# Side-chain changes in a nanobody against a DUF1499 protein

A tyrosine stands out from one strand of the target, a DUF1499 domain-containing protein from Chitinimonas. The site also takes in neighbouring strands and a proline-bearing loop.

Target sequence: MFDQRTSGRRLVRWKAAVIPLNRPDHIIQSHATEVAQKGISLFCKEQLFPHITYRIIMQIPDAMHISVSYVEVEGKPIFSSLVGSMGEFRTGMKLTDISNEYRSKIDALLRGIG

Starting nanobody: QVQLQESGGGLVQPGGSLRLSCAASGYSQEIIADNWVRQAPGEGREWVSGIFIRDGSTYYADSVKGRFTIARDNVKNTLYLLMDSLKSDDTAVYYCARLQLDVESLKFTTYWGQGTQVTVSS

The two are predicted to dock like this:
Amino acid sequence: MFDQRTSGRRLVRWKAAVIPLNRPDHIIQSHATEVAQKGISLFCKEQLFPHITYRIIMQIPDAMHISVSYVEVEGKPIFSSLVGSMGEFRTGMKLTDISNEYRSKIDALLRGIG
Amino acid sequence: QVQLQESGGGLVQPGGSLRLSCAASGYSQEIIADNWVRQAPGEGREWVSGIFIRDGSTYYADSVKGRFTIARDNVKNTLYLLMDSLKSDDTAVYYCARLQLDVESLKFTTYWGQGTQVTVSS
Repeated sequence: MFDQRTSGRRLVRWKAAVIPLNRPDHIIQSHATEVAQKGISLFCKEQLFPHITYRIIMQIPDAMHISVSYVEVEGKPIFSSLVGSMGEFRTGMKLTDISNEYRSKIDALLRGIG
Repeated sequence: QVQLQESGGGLVQPGGSLRLSCAASGYSQEIIADNWVRQAPGEGREWVSGIFIRDGSTYYADSVKGRFTIARDNVKNTLYLLMDSLKSDDTAVYYCARLQLDVESLKFTTYWGQGTQVTVSS
């Protein structure tokens, strides 16, 4: 597999859920396709809006598939564009509250460990 | 499974105060958030307030901001709603609701208490 640690971004397919902080009873299913220390790309069934902060919950598989964990981060959309052939929205997120668990996972991915 | 039980409701005059409690017992999966939701007679459920468990951040519906305070006691596994400056529009059954996550499936499940009646009347 190509090692992308020098680009600062990694291609993934992590199951995700997005929760608007102004409507925490609303859960938007999604998945993450690119991850970096301060940003992520999501595919969502709904358009996300830049004035809203979202809690983002991502399932992170263990590199050895021994366990499954999750992380929580917060962010605001930079863009949200309909992907015509898929009927989904590709959304770029700037992260505004980043857990240590997320930082550690991204560091491991950038170094080729995880 | 988790069991949720609300208490502390009652009859109160406008401008009065109440403290609601929600005691949790039994097994819980990963807890994401605890919420208060209310339902007035003949109406749908209205989200009131929530607290995210990981960081303790709190959120409120506009209709209750500045008057209600959500808090959680981790030691007692109890959720609270402090309600001040009560108005007749606050009359409703109040439910606690717990959002849990099955980490392996990423499936969310909401568990509900039985509700406690709050009546604000002059």

All structures and binding effects here are computed, with nothing measured. Residues are numbered sequentially along each chain, not by an antibody scheme. Each step changes the template, the best nanobody so far, and is compared with it. Only predicted improvements are carried forward.

## Val103 to Tyr, Leu106 to His

Tighter or looser binding after these changes?

Prediction: Neither, really. Tyrosine rests on the target's Tyr70, as valine does. Histidine trades leucine's packing on target Lys15, Ala16 and Gln59 for a backbone hydrogen bond to Lys15, perhaps an even exchange.

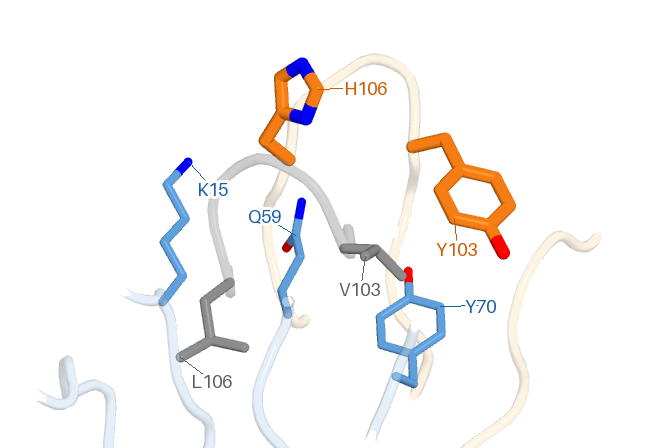
Val103 to Tyr and Leu106 to His, with old side chains gray, new ones orange, and target Lys15, Gln59 and Tyr70 blue. Here and below, any dashes link polar atoms that lie close in one sampled model; the text goes by what most predictions agree on, which may be fewer bonds.

## Phe52 to Arg, Ser105 to Tyr

What's the effect of this pair on binding?

Prediction: Strongly negative. Phe52 covers target Ile19, Leu21, Pro24 and Arg55, while Ser105 only grazes the surface. The variant cannot be placed reliably. Arginine may suit this greasy, positively edged patch poorly, though the tyrosine could share the blame.

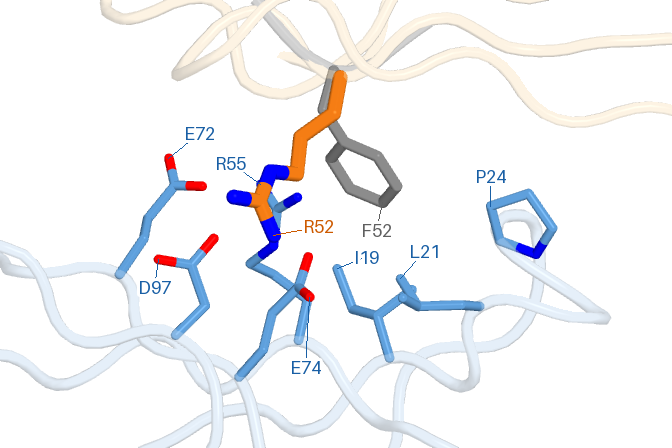
Phe52 to Arg, overlaid on the earlier pose, near target Ile19, Leu21, Pro24 and Arg55.

## Asp55 to Glu, Phe108 to Met

Which direction does binding move with these changes?

Prediction: Downward. Glutamate keeps the salt bridge to target Arg55 and still has acidic neighbours. Methionine retains phenylalanine's contacts with target Ala17 and Ile27 but misses Ile57, a possible source of the loss.

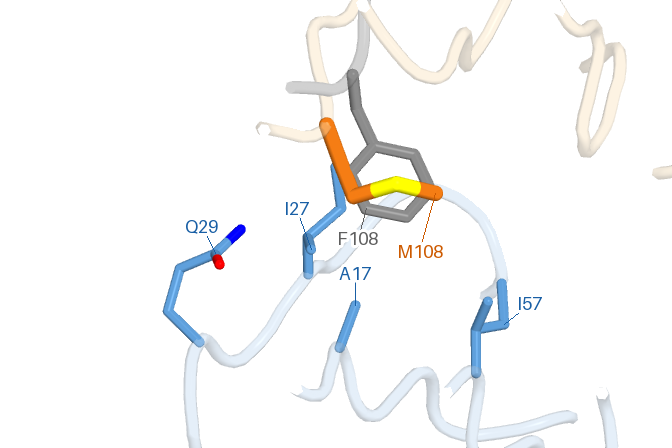
Phe108 to Met, beside target Ala17, Ile27 and Ile57.

## Asn35 to Leu, Asp55 to Tyr

Tighter or looser binding with leucine and tyrosine here?

Prediction: About the same. Leucine settles against target Pro24, which asparagine only brushes. Tyrosine gives up the salt bridge to target Arg55, instead touching Ser99 and hydrogen-bonding to Glu101. The binder's Arg54 also loses its bridge to target Glu72, so gains and losses may cancel.

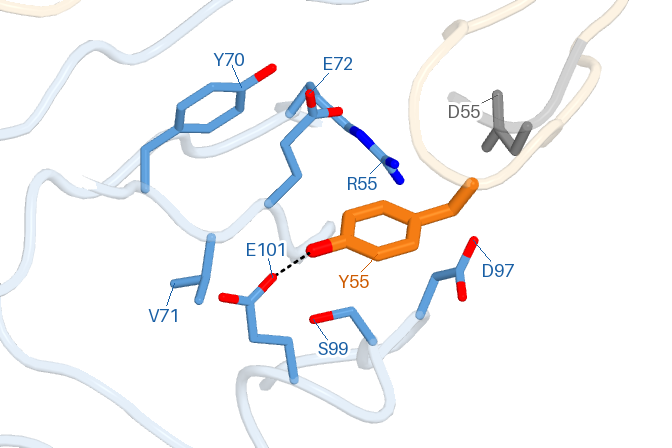
Asp55 to Tyr, among target Arg55, Ser99 and Glu101.

## Ile32 to Phe, Val103 to Trp

What do these larger side chains do to binding?

Prediction: They weaken it greatly. In the template, Ile32 meets target Ile57 and Val103 meets target Tyr70. The rings may crowd these strands, but there is no trustworthy model to confirm it.

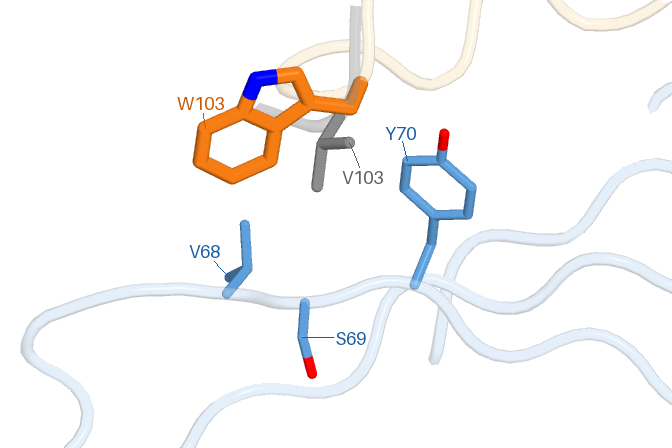
Val103 to Trp, near target Val68, Ser69 and Tyr70.

## Glu104 to Gln

Which way does binding move with this change?

Prediction: Nowhere; it stays flat. Both residues hydrogen-bond to target Gln59 through their backbone, which probably explains why the side chain's charge matters little.

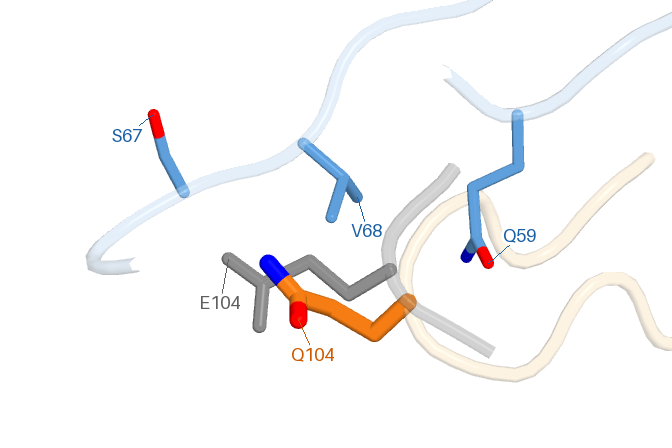
Glu104 to Gln, beside target Gln59, Ser67 and Val68.

## Glu30 to Trp, Leu106 to Val

Tighter or looser binding after this pair?

Prediction: Tighter, and both changes enter the template. In CDR1, tryptophan loses glutamate's hydrogen bond to target Tyr70 but still lies against it. Valine gives up most of leucine's packing, while the binder's Leu99 gains target Ile19. A broad aromatic face on Tyr70 plausibly helps, though neither change is tested alone.

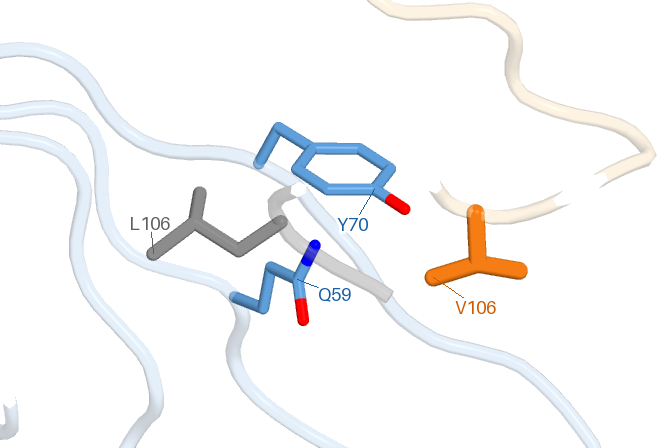
Leu106 to Val, with target Gln59 and Tyr70.

## Trp30 to Tyr, Phe52 to Ile

What's the effect of these changes on binding?

Prediction: Negative. Position 30 leaves target Tyr70 to touch and hydrogen-bond with Glu72. Isoleucine holds target Leu21 and Pro24 but no longer reaches Ile19 or Arg55. Either loss could contribute.

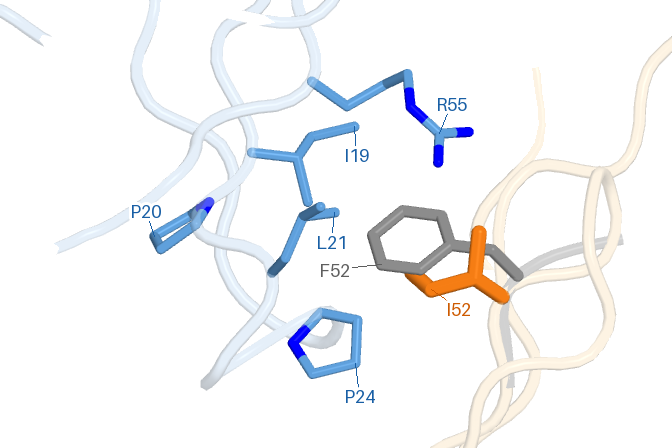
Phe52 to Ile, facing target Ile19, Leu21, Pro24 and Arg55.

## Asn35 to Asp

Which direction does binding move with aspartate here?

Prediction: Sharply downward. In the current template, Asn35 nestles against target Pro24 and Asp25. The variant's placement is uncertain, but a negative charge beside Asp25 would likely be repelled.

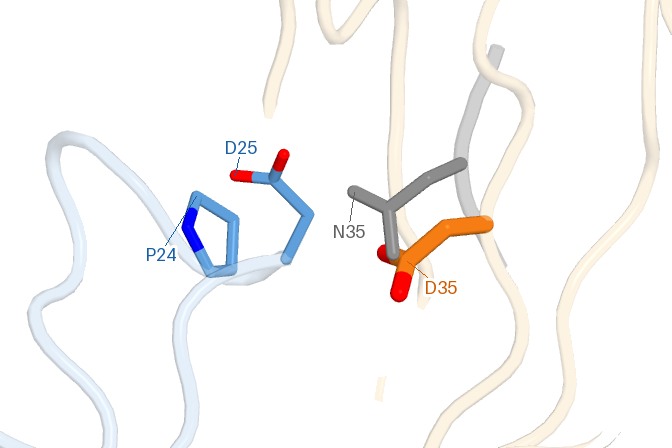
Asn35 to Asp, next to target Pro24 and Asp25.

## Phe52 to Leu, Arg54 to Gly

Tighter or looser binding after these CDR2 changes?

Prediction: Much looser. The template's Arg54 forms salt bridges with target Glu72, Glu74 and Asp97, which glycine cannot do, and leucine removes the ring over the target's Ile19 patch. No dependable pose emerges to show which matters more.

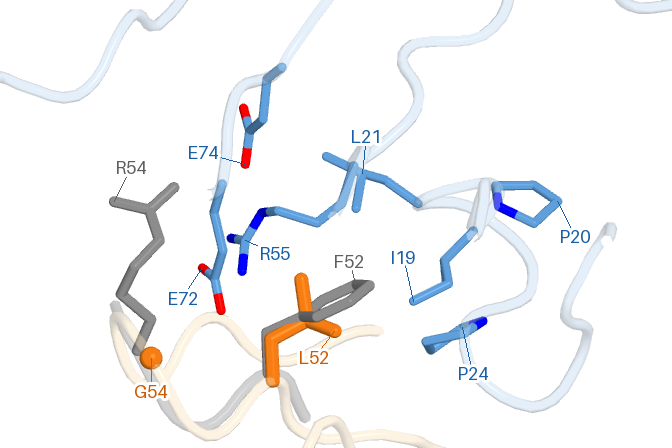
Phe52 to Leu and Arg54 to Gly, near target Ile19, Arg55, Glu72 and Glu74.

## Phe52 to Ile, Tyr59 to Ser

What's the effect of this pair on binding?

Prediction: Neutral. Isoleucine again loses target Ile19 and Arg55. Tyr59 lies along target Leu21, Asn22 and Pro24; serine keeps Asn22 and hydrogen-bonds to the Leu21 backbone. That bond may compensate, or isoleucine may simply cost little.

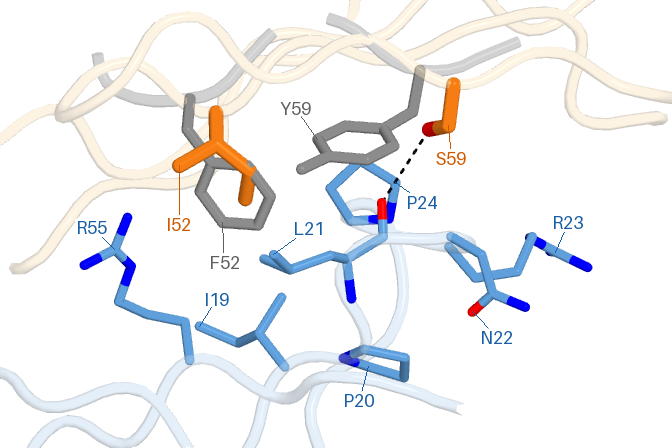
Phe52 to Ile and Tyr59 to Ser, along target Leu21, Asn22 and Pro24.

## Phe52 to Asp, Ser57 to Asp

Where does binding go with these aspartates?

Prediction: Far downward. Ser57 only skims target Arg55, whereas Phe52 covers largely hydrophobic surface. The variant has no convincing placement, but burying a charge there probably costs more than any attraction to Arg55 repays.

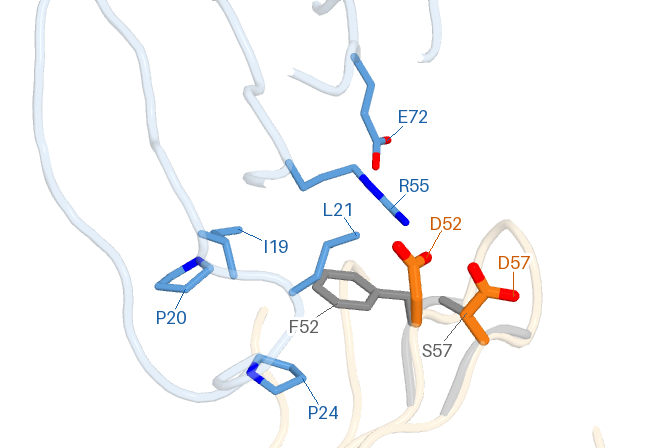
Phe52 to Asp and Ser57 to Asp, overlaid on the earlier pose, with target Leu21, Pro24 and Arg55.

## Phe52 to Leu, Arg54 to Gln

Tighter or looser binding with leucine and glutamine?

Prediction: Far looser. Glutamine is long and polar but lacks arginine's charge for the target's acidic cluster. The pose is unreliable, and since leucine again replaces Phe52, the arginine's own share remains unknown.

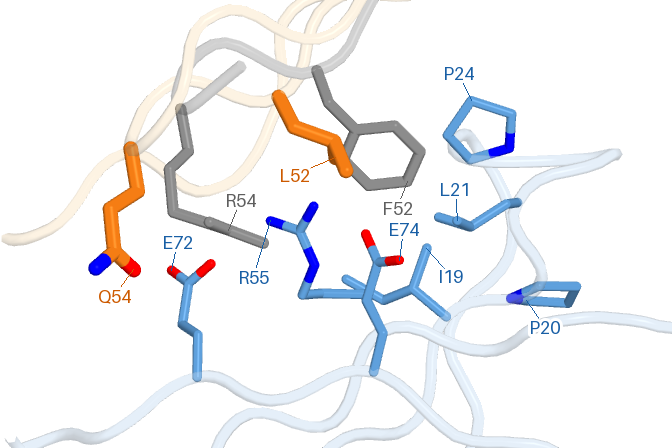
Phe52 to Leu and Arg54 to Gln, near target Pro24, Arg55, Glu72 and Glu74.

## Phe52 to Trp

What's the effect of this change on binding?

Prediction: Positive, and Trp52 joins the template. It keeps phenylalanine's contacts with target Ile19, Leu21, Pro24 and Arg55 and adds a hydrogen bond to the Leu21 backbone. Tryptophan's ring carries an NH donor, which seems to suit a hydrophobic patch bordered by exposed backbone.

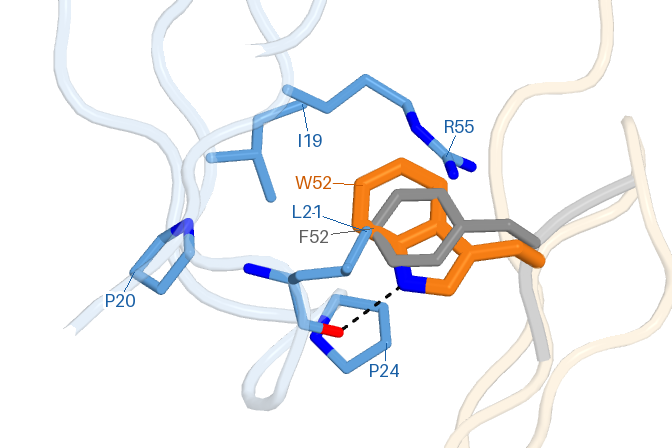
Phe52 to Trp, against target Ile19, Leu21, Pro24 and Arg55.

## Val106 to Ile, Phe108 to Gln

Which direction does binding move with these CDR3 changes?

Prediction: It stays level. Where valine touches target Gln59, isoleucine reaches Lys15, Ala16, Ala17 and Ile57. Glutamine abandons phenylalanine's hold on target Ala17 and Ile57 and bonds to the Ile27 backbone. Packing appears to be redistributed more than increased.

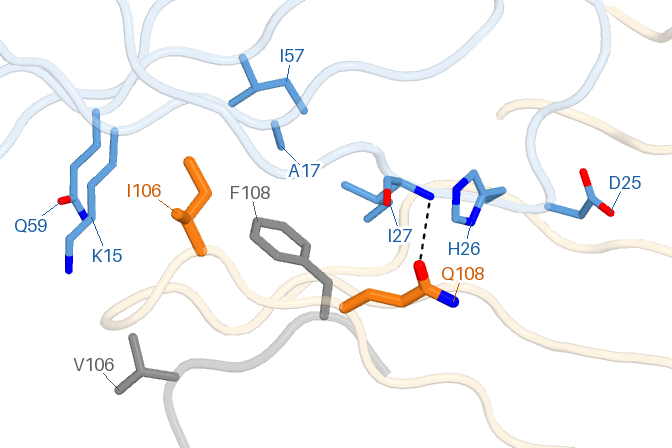
Val106 to Ile and Phe108 to Gln, with target Lys15, Ala17, Ile27 and Ile57.

## Gln100 to Glu, Val106 to Phe

Tighter or looser binding after these changes?

Prediction: Tighter, so both are carried forward. Phenylalanine extends valine's contact with target Gln59 across Lys15, Ala16, Ala17, Ile57 and Met58. The binder also gains hydrogen bonds from Trp30 to target Tyr70 and from its Val103 backbone to target Gln59. Position 100 makes no lasting contact either way. A ring spanning adjacent strands could explain the gain, but this step does not separate the changes.

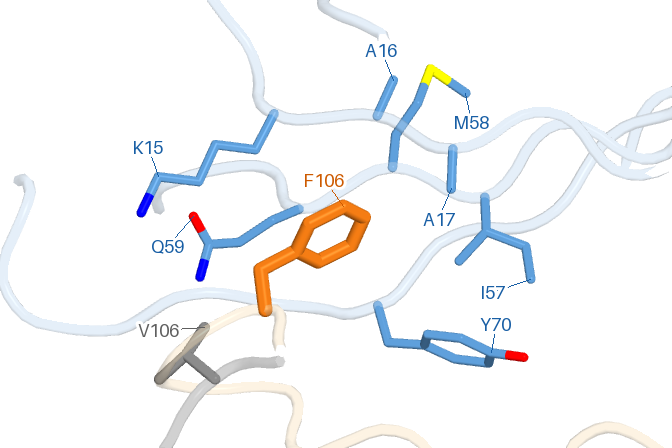
Val106 to Phe, beside target Lys15, Ala17, Ile57 and Gln59.

## Asp55 to Ser, Leu101 to Ile

What's the effect of this pair on binding?

Prediction: Negative. Serine forfeits the salt bridge to target Arg55. Isoleucine touches target Tyr70 as leucine does, but the binder's Trp30 loses its hydrogen bond there. Both lost polar links may matter.

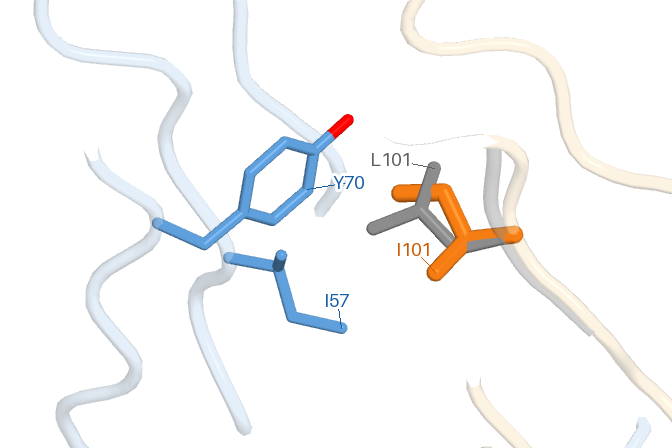
Leu101 to Ile, near target Ile57 and Tyr70.

## Ile32 to Leu, Gly50 to Ala

Which way does binding move with these changes?

Prediction: Steeply downward. Leucine keeps target Ile57 but loses Tyr70, and alanine presses on target Pro24, which glycine scarcely reaches. The binder's Val103 and Glu104 lose their backbone hydrogen bonds to target Gln59, suggesting that small differences in shape shift the wider fit.

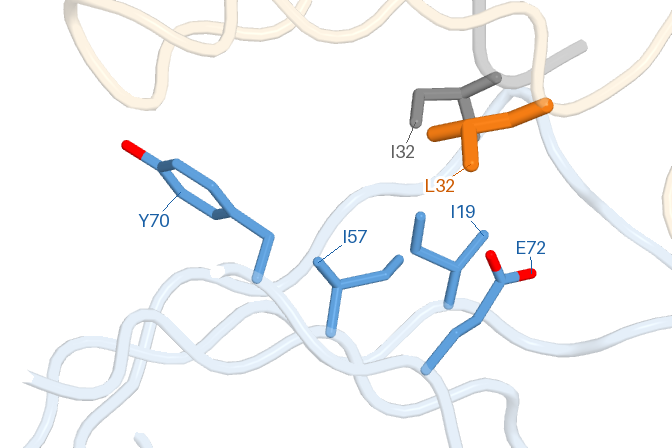
Ile32 to Leu, with target Ile19, Ile57 and Tyr70.

## What does this target want from a binder?

The best design carries Glu30 to Trp, Phe52 to Trp, Gln100 to Glu and Leu106 to Phe. It is predicted to bind far better than the start, with a confidently modelled interface.

Final nanobody: QVQLQESGGGLVQPGGSLRLSCAASGYSQWIIADNWVRQAPGEGREWVSGIWIRDGSTYYADSVKGRFTIARDNVKNTLYLLMDSLKSDDTAVYYCARLELDVESFKFTTYWGQGTQVTVSS

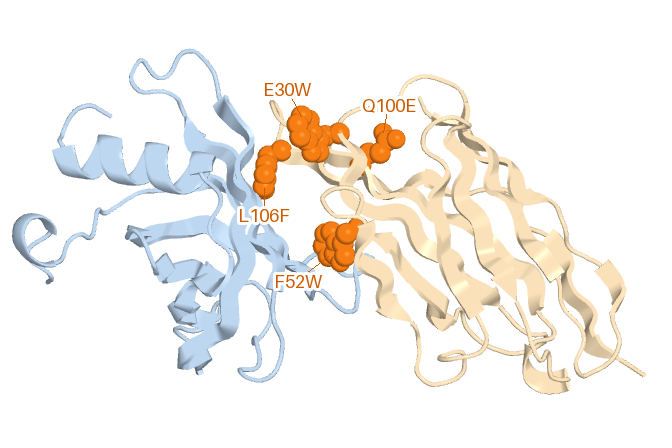
The final complex, target pale blue and binder pale orange, with side chains that differ from the start as orange spheres.

The predictions favor aromatic side chains on the binder: Trp30 against target Tyr70, Trp52 at the target's Leu21 and Pro24 loop, and Phe106 and Phe108 across the strands bearing target Ala17 and Ile57. Only the benefit of Trp52 is shown in isolation.

Around them, the favored binder keeps aliphatic Ile32, Leu101 and Val103 near target Tyr70, along with CDR3 backbone bonds to target Gln59. Its Arg54 pairs with target Glu72 and Asp97, and its Asp55 with target Arg55.

The predictions argue against aspartate at binder position 35. From paired changes, they also caution against a charge or leucine at 52, losing Arg54, rings at both 32 and 103, and combining Leu32 with Ala50.